The surface covered by this antibody Fv belongs to a toxin from Enterobacterales. It combines helices bearing both acidic and hydrophobic side chains, neighboring strands, and an acidic loop at the C-terminal end of the sequence shown.

Target sequence: MYKLSELADEDIYNIASYTIRHFGVTQAKLYHENLAKVFELLAKNPELGAECNWICSDIRRFQYKKHGIYYITLSNDILISRVLHQSIDIDVQDFPEHE

Starting Fv: VH: QVQLVQSGAEVKKPGASVKVSCKASGYTFTDNSANWVRQAPGQGLEWMGWINPLSGNTDYAQKVQGRVTMTADTSTSTAYMDLRSLRSDDTAVYYCARESYSRDGRLTMVWGQGTTVTVSS VL: DIVMTQTPLSLSVTPGQPASISCKSSQSYFYVFEKNNLYWYLQKPGQPPQLLIYEVSNRASGVPDRFSGSGSGTDFTLKISRVEAEDVGIYYCMQKFFTRKTFGQGTKVEIK

Here is the predicted structure of the unmutated complex.
């Protein structure tokens, strides 16, 4: 299973808003349905994302279309930490802390 | 351990403004959102808004849109809620709150102790 | 905007007896990323709220198993199988939609 950080919730909302404004509701719905399927795939196969240990321990990245999906493995789940446009520079300070 | 420590009680006149602070410790401040929730005397909880401390992006409840500004100072790990044009019905306890998932997948919530703001003539 | 309606608004319970609180949302929020978007909080007298249940049915850390949450769509329920003195307070449901949050009006639980 997958869980979303509050920062990932904002990222996804912003993607939806952008897609609605530029391509309409139908395209936004399709993109987000497919994005959710990718999250499920990563939850079942956490190793699909490349390790990004230079950011933080345990962080992985999976490219989907124009976005990088950044996630960590929890004991029985993954936490989707961020969903960032591929042109954005990554900083360790951009990621939700976990316990 | 994660803590949110808020500024002290305030007494204000109608038309004034108030700025409540929420100092975070025990986690990387910019890695989590901060929420603000208020509670008028004898009333329920009311969500006021949310801030991303890193980007400065905010989302406010419609009831306070236009009167509230939420900010964050990353150098002091402190979130602020500034409420302007105060009215008597803004009298409430104001809370800051933060959610996070632990490594075992359970959701945790941390609340500040609350800040009483009294608006009276 | 969403309105969350709790029933009853007040509940007086004999110790050891069950209690049940209903929460109804004015809109069904099911979107592909937030599968279970309903939360329960307890606010004991003089304290900040504390999380009891997240994502409809998951107990927060340290919450006894006498608390259970259920529901789907617009209709949700919190049950306390045996009410104890420490359970006194005001219970709130809260629905989350992305970053936005909406609380119910609260249910006061007392011991008779």
């Amino acid at each position: 299973m997958y869980k979303l950080s509050e920062l990932a919730d904002e990222d996804i909302y912003n993607i939806a808003s952008y897609t609605i404004r530029h391509f309409g509701v139908t395209q936004a719905k399709l993109y987000h349905e497919n994005l959710a399927k990718v999250f499920e795939l990563l939850a079942k196969n956490p190793e699909l994302g490349a390790e990004c240990n230079w950011i933080c321990s345990d962080i992985r990245r999976f490219q989907y279309k124009k976005h990088g999906i950044y996630y960590i493995t929890l004991s029985n789940d993954i936490l989707i930490s961020r969903v960032l446009h591929q042109s954005i520079d990554i900083d360790v300070q951009d990621f939700p802390e976990h316990e | 351990q994660v803590q949110l420590v808020q500024s002290g009680a305030e007494v204000k006149k109608p038309g004034a403004s108030v700025k409540v602070s929420c100092k975070a410790s025990g986690y990387t401040f910019t890695d989590n959102s901060a929420n603000w929730v208020r509670q008028a005397p004898g009333q329920g909880l009311e969500w006021m808004g949310w801030i991303n401390p890193l980007s400065g992006n905010t989302d406010y409840a419609q009831k306070v849109q236009g009167r509230v500004t939420m900010t964050a100072d990353t150098s002091t790990s402190t979130a602020y809620m500034d409420l302007r044009s105060l009215r008597s019905d803004d009298t409430a306890v104001y809370y800051c709150a933060r959610e996070s998932y632990s490594r075992d997948g359970r959701l945790t919530m941390v609340w500040g102790q609350g800040t009483t703001v009294t608006v009276s003539s | 905007d969403i309105v969350m309606t709790q029933t009853p608004l007040s509940l007086s319970v004999t110790p050891g007896q069950p209690a049940s609180i209903s929460c109804k949302s004015s809109q069904s929020y099911f979107y592909v990323f937030e599968k279970n978007n309903l939360y329960w909080y307890l606010q004991k007298p003089g304290q900040p709220p504390q999380l009891l249940i997240y994502e409809v049915s998951n107990r927060a850390s340290g919450v006894p198993d006498r608390f259970s949450g259920s529901g789907s769509g617009t209709d949700f329920t919190l049950k306390i199988s045996r009410v104890e003195a420490e359970d006194v307070g005001i219970y709130y449901c809260m629905q989350k939609f992305f970053t936005r949050k909406t609380f119910g009006q609260g249910t006061k639980v007392e011991i008779k």

All structures and binding effects described here are computed, not measured. Residues are numbered sequentially along each chain rather than by an antibody scheme, and those of the Fv are marked heavy or light. Each candidate is made from, and compared with, the incumbent, the best design so far.

## Candidate 1: heavy W50R

Heavy W50R, in CDR-H2, is predicted to destabilize the complex. The tryptophan lies against target Glu10, so arginine might seem a natural partner, but the mutant cannot be placed reliably on the toxin. The broad indole ring probably supplies a fit that a flexible, charged chain cannot. The starting design remains the incumbent.

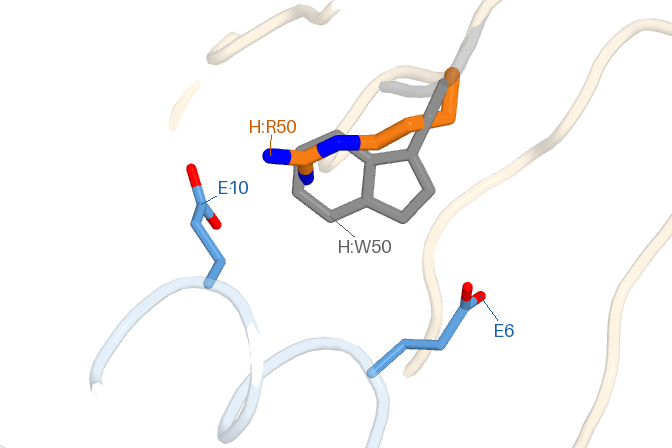
Heavy W50R is overlaid on the earlier pose near target Glu6 and Glu10, with the old side chain gray, the new one orange and target residues blue. These views use one predicted model apiece and draw its polar contacts as dashes; some don't hold up in repeat predictions, and the text doesn't count them.

## Candidate 2: light K35L + E55Y

Light K35L + E55Y comes out far behind in the prediction and is discarded. Light Lys35 in CDR-L1 forms a salt bridge with target Glu40, and light Glu55 in CDR-L2 pairs with target Lys3. Neither replacement carries a charge, and no dependable binding geometry emerges. Lost charge pairing is a plausible cause, although the cost cannot be assigned to either mutation alone.

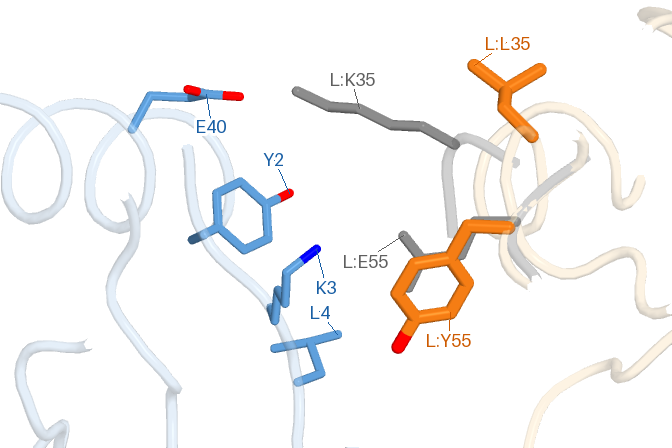
Light K35L + E55Y is overlaid on the earlier pose beside target Tyr2, Lys3, Leu4 and Glu40.

## Candidate 3: heavy R103Y

The calculation strongly disfavors heavy R103Y, and the incumbent stands. This CDR-H3 arginine forms a salt bridge with target Asp58, rests against target His98 and Glu99, and makes main-chain hydrogen bonds with target Ser75 and Glu99. The mutant's placement is uncertain, but a rigid, neutral ring may suit this acidic neighborhood poorly.

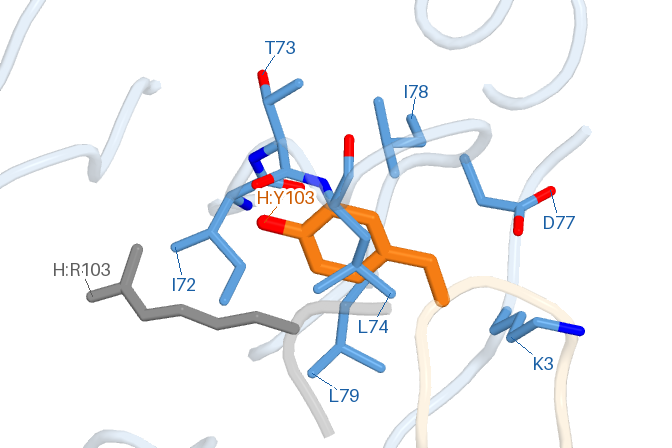
Heavy R103Y is superimposed on the earlier pose near target Lys3, Leu74, Asp77 and Leu79.

## Candidate 4: heavy D31S

Heavy D31S is predicted to stabilize the complex and is carried forward. The CDR-H1 aspartate touches target Phe95 and Pro96, but brings its negative charge close to target Glu97. Serine keeps the proline contact and presumably relieves the repulsion. Elsewhere, heavy Thr30 gains a hydrogen bond to target Asp94, heavy Leu54 meets target Gln93, and light Phe33 adds a backbone hydrogen bond to target Tyr2, while light Val32 loses touch with target Ala36.

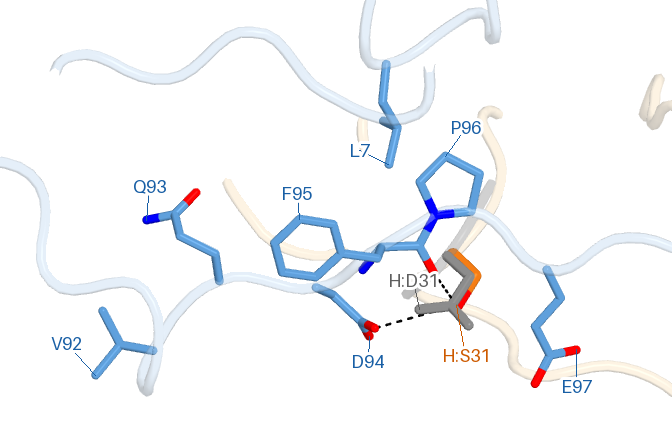
Heavy D31S is shown with target Leu7 and the stretch from Val92 to Glu97.

## Candidate 5: heavy N32Y

Heavy N32Y comes out ahead in the prediction and becomes the incumbent. The CDR-H1 asparagine has no persistent partner on the toxin, whereas tyrosine reaches target Pro96 and hydrogen-bonds to the backbone of target Glu97. Aromatic rings pack well against proline, which probably contributes to the gain. Heavy Thr28 and Ser100 give up their hydrogen bonds to target Glu97, and the serine now lies against target Glu99.

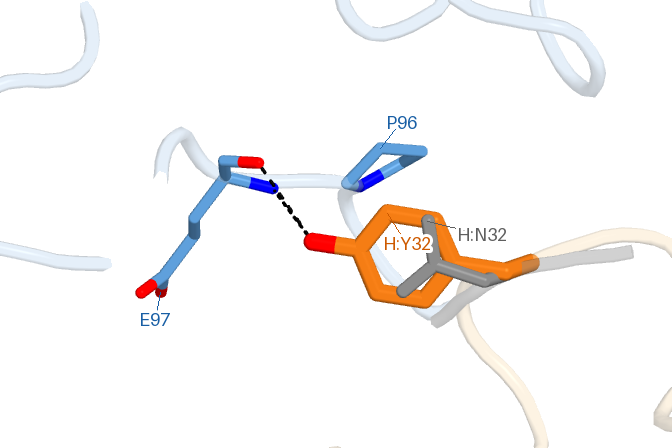
Heavy N32Y appears beside target Pro96 and Glu97.

## Candidate 6: heavy R103K

Heavy R103K is predicted to be about neutral, so arginine stays. In this incumbent the arginine no longer shows its salt bridge to target Asp58. Lysine preserves the backbone hydrogen bonds with target Ser75 and Glu99 and the packing against target His98, losing only the hydrogen bond to that histidine. Taken with the tyrosine result, this suggests that a long, flexible, positive side chain suffices to keep the backbone in place.

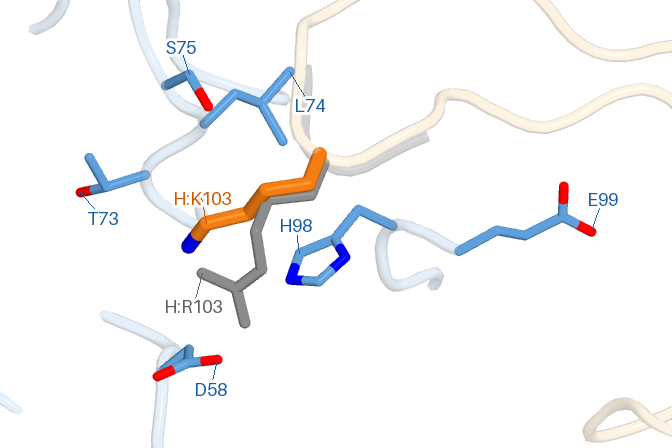
Heavy R103K is shown among target Asp58, Ser75, His98 and Glu99.

## Candidate 7: heavy L54G

With heavy L54G, the Fv is predicted to bind more tightly, and the mutation is kept. The CDR-H2 leucine rests on target Gln93 and Asp94, while glycine only grazes the aspartate. Heavy Tyr32 also loses its packing against target Pro96, so the contacts do not explain the gain. Glycine may ease the loop's turn or leave polar target groups better exposed to water.

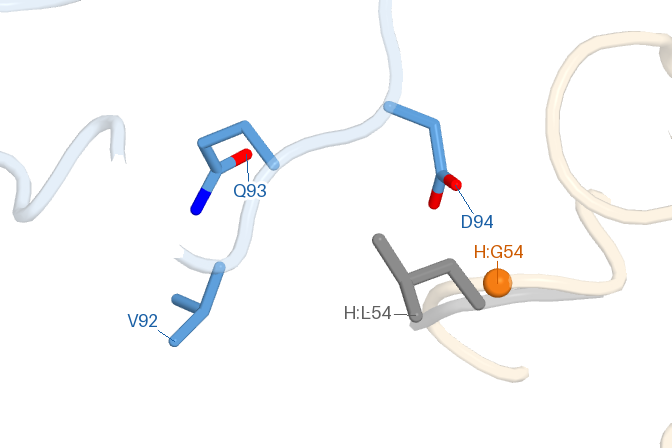
Heavy L54G appears next to target Val92, Gln93 and Asp94.

## Candidate 8: heavy T30S + S33G

Heavy T30S + S33G, both in CDR-H1, is favored by the calculation and becomes the incumbent. Heavy Ser30 retains the threonine's hydrogen bond to target Asp94. Heavy Ser33 sits against target Glu6, whereas the glycine makes only glancing contact with target Glu6 and Leu7. Meanwhile, heavy Trp50 gains packing and a hydrogen bond with target Glu6, and heavy Tyr32 returns to target Pro96. Removing a side chain may let the tryptophan and glutamate approach each other, but neither mutation is tested alone.

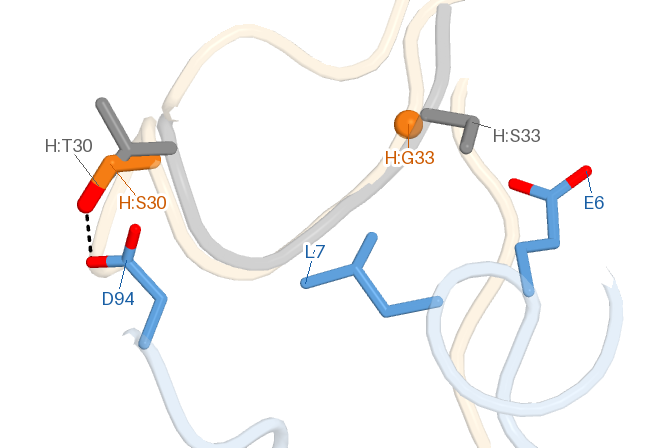
Heavy T30S + S33G is shown with target Glu6, Leu7 and Asp94.

## Candidate 9: heavy S31D

Heavy S31D is predicted to be strongly deleterious, and serine is retained. The serine merely brushes target Leu7, Asp94, Phe95 and Pro96, yet restoring aspartate leaves the complex without a well-defined arrangement. As in candidate 4, repulsion from the acidic terminal loop is the likely reason. A position with little contact can still be sensitive to charge.

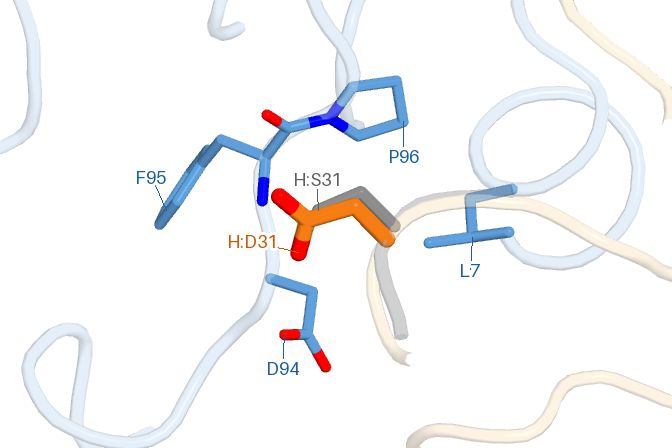
Heavy S31D is overlaid on the earlier pose near target Leu7, Asp94, Phe95 and Pro96.

## Candidate 10: light E34A

Light E34A comes out roughly level in the prediction and is not adopted. The CDR-L1 glutamate only skims target Tyr2 and Leu4, and alanine makes no lasting contact. This side chain appears peripheral in the incumbent, which would explain why removing its negative charge brings no clear benefit, even against an acidic target.

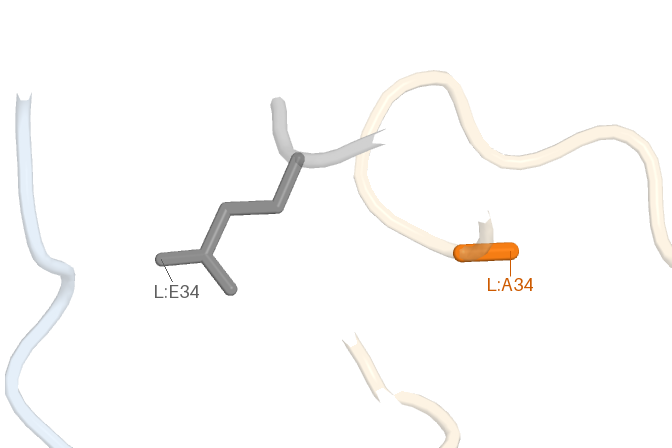
Light E34A is shown with the old binder laid onto the new pose and no target residue near enough to draw.

## Candidate 11: light F98L

The light F98L mutant is predicted to bind more weakly and is set aside. In CDR-L3, phenylalanine covers target Asp9, Ile12 and Tyr13 along a helix. Leucine keeps the aspartate and tyrosine contacts but misses the isoleucine, suggesting that the ring's reach matters as well as its hydrophobicity. Light Tyr31 also loses its hydrogen bond to target Asp9, and light Val32 its contact with target His32.

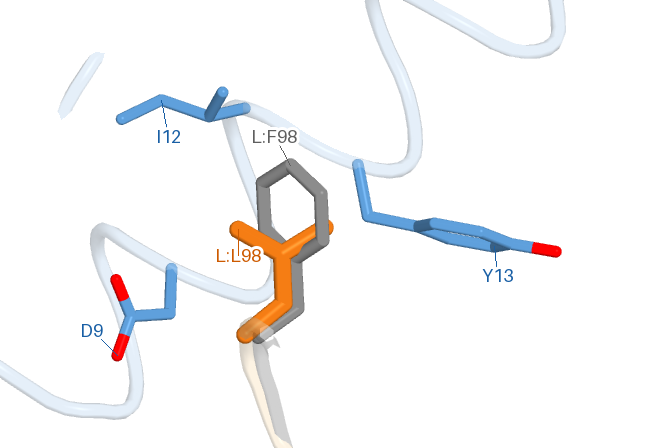
Light F98L appears beside target Asp9, Ile12 and Tyr13.

## Candidate 12: light K96N + F98L

Light K96N + F98L is predicted to destabilize the complex severely, leaving the incumbent unchanged. Besides giving up the aromatic ring, this candidate removes the CDR-L3 lysine that forms a salt bridge with target Asp9, and it yields no trustworthy pose. Since light F98L alone costs less, the additional penalty probably reflects the lost charge pair, at least in combination with the leucine.

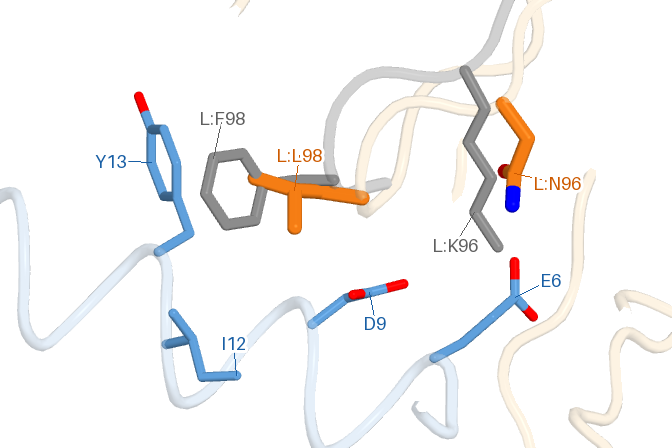
Light K96N + F98L is superimposed on the earlier pose with target Glu6, Asp9, Ile12 and Tyr13.

## Candidate 13: light F33Y

The calculation shows no clear preference for light F33Y, so phenylalanine stays. This CDR-L1 ring nestles among target Tyr2, Leu4, Ile12, His32, Leu35, Ala36 and Phe39. Tyrosine retains most of that packing and adds hydrogen bonds to the side chain and backbone of target His32. However, it loses contact with target Tyr2 and Leu4, and light Tyr31 no longer bonds to target Asp9. The gains and losses appear to cancel.

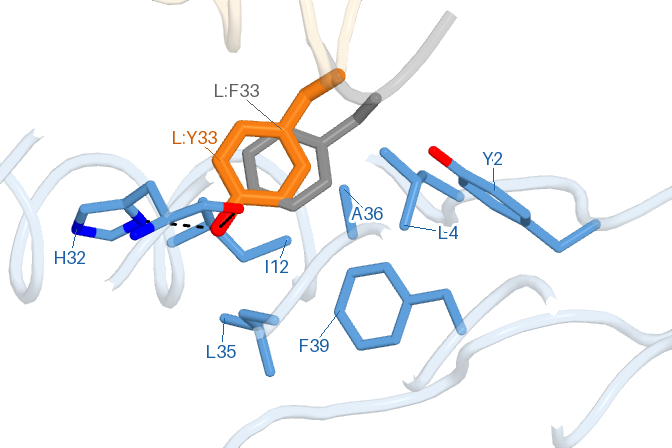
Light F33Y is shown among target Tyr2, Leu4, Ile12, His32, Leu35, Ala36 and Phe39.

## Candidate 14: heavy Y32W

Heavy Y32W comes out behind in the prediction and is dropped. Tryptophan lies against target Pro96 and Glu97 but lacks the tyrosine's hydrogen bond to that glutamate's backbone. Light Thr99 also loses contact with target Glu10. Tyrosine's advantage over both asparagine and tryptophan plausibly comes from combining a ring with a well-placed hydroxyl.

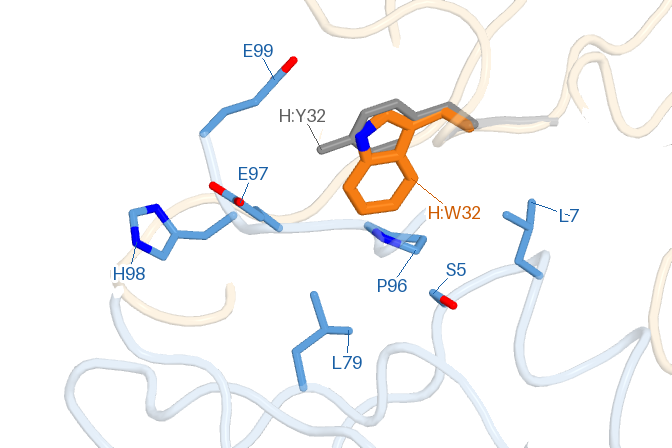
Heavy Y32W appears with target Leu7, Leu79 and the stretch from Pro96 to Glu99.

## Candidate 15: light V32P

Light V32P is predicted to be essentially neutral, and valine remains. Either residue at this CDR-L1 position touches target His32, Glu33 and Ala36. With proline, light Phe30 also reaches target Lys29, without evident benefit. The site seems to accept either compact, nonpolar side chain.

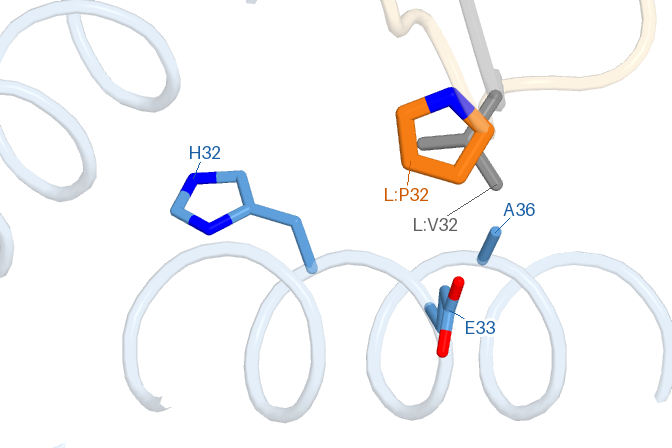
Light V32P is shown beside target His32, Glu33 and Ala36.

## The resulting design

The best design is candidate 8, which carries heavy T30S + D31S + N32Y + S33G + L54G and an unchanged light chain. It comes out far ahead of the starting Fv in the prediction, and its interface is modelled with confidence.

Final Fv: VH: QVQLVQSGAEVKKPGASVKVSCKASGYTFSSYGANWVRQAPGQGLEWMGWINPGSGNTDYAQKVQGRVTMTADTSTSTAYMDLRSLRSDDTAVYYCARESYSRDGRLTMVWGQGTTVTVSS VL: DIVMTQTPLSLSVTPGQPASISCKSSQSYFYVFEKNNLYWYLQKPGQPPQLLIYEVSNRASGVPDRFSGSGSGTDFTLKISRVEAEDVGIYYCMQKFFTRKTFGQGTKVEIK

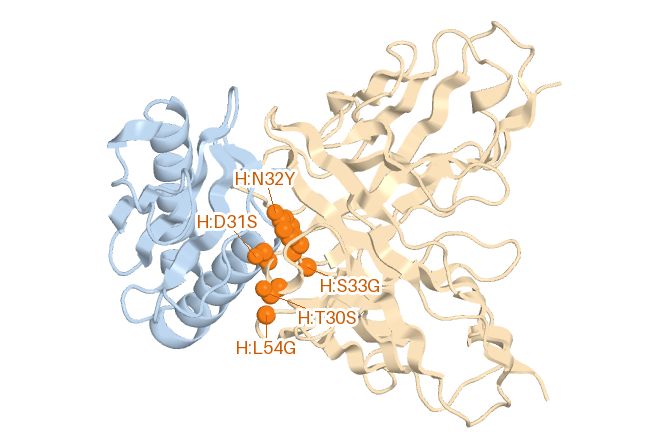
The whole final complex shows the target in pale blue, the binder in pale orange and the side chains that differ from the start as orange spheres.

The predictions favor aromatic rings on the toxin's hydrophobic helical surface: phenylalanine or tyrosine at light 33, and phenylalanine over leucine at light 98. Around them lie complementary charges, with light Lys96 paired to target Asp9, light Lys101 to target Glu6 and light Glu55 to target Lys3, although none is tested singly. Heavy Trp50 is preferred to arginine and engages target Glu6 and Glu10, supported by hydrogen bonds from heavy Asn35, Asn52 and Asn57.

Along the acidic terminal loop, the calculation favors a small, uncharged residue at heavy 31, tyrosine at heavy 32, glycine at heavy 54, and arginine or lysine at heavy 103. Heavy Ser30 and Gly33 are favored as a pair, while light 32 and 34 tolerate the replacements tried. The predictions argue against negative charge at heavy 31, tryptophan at heavy 32, tyrosine at heavy 103, and changes that strip away the light chain's salt bridges.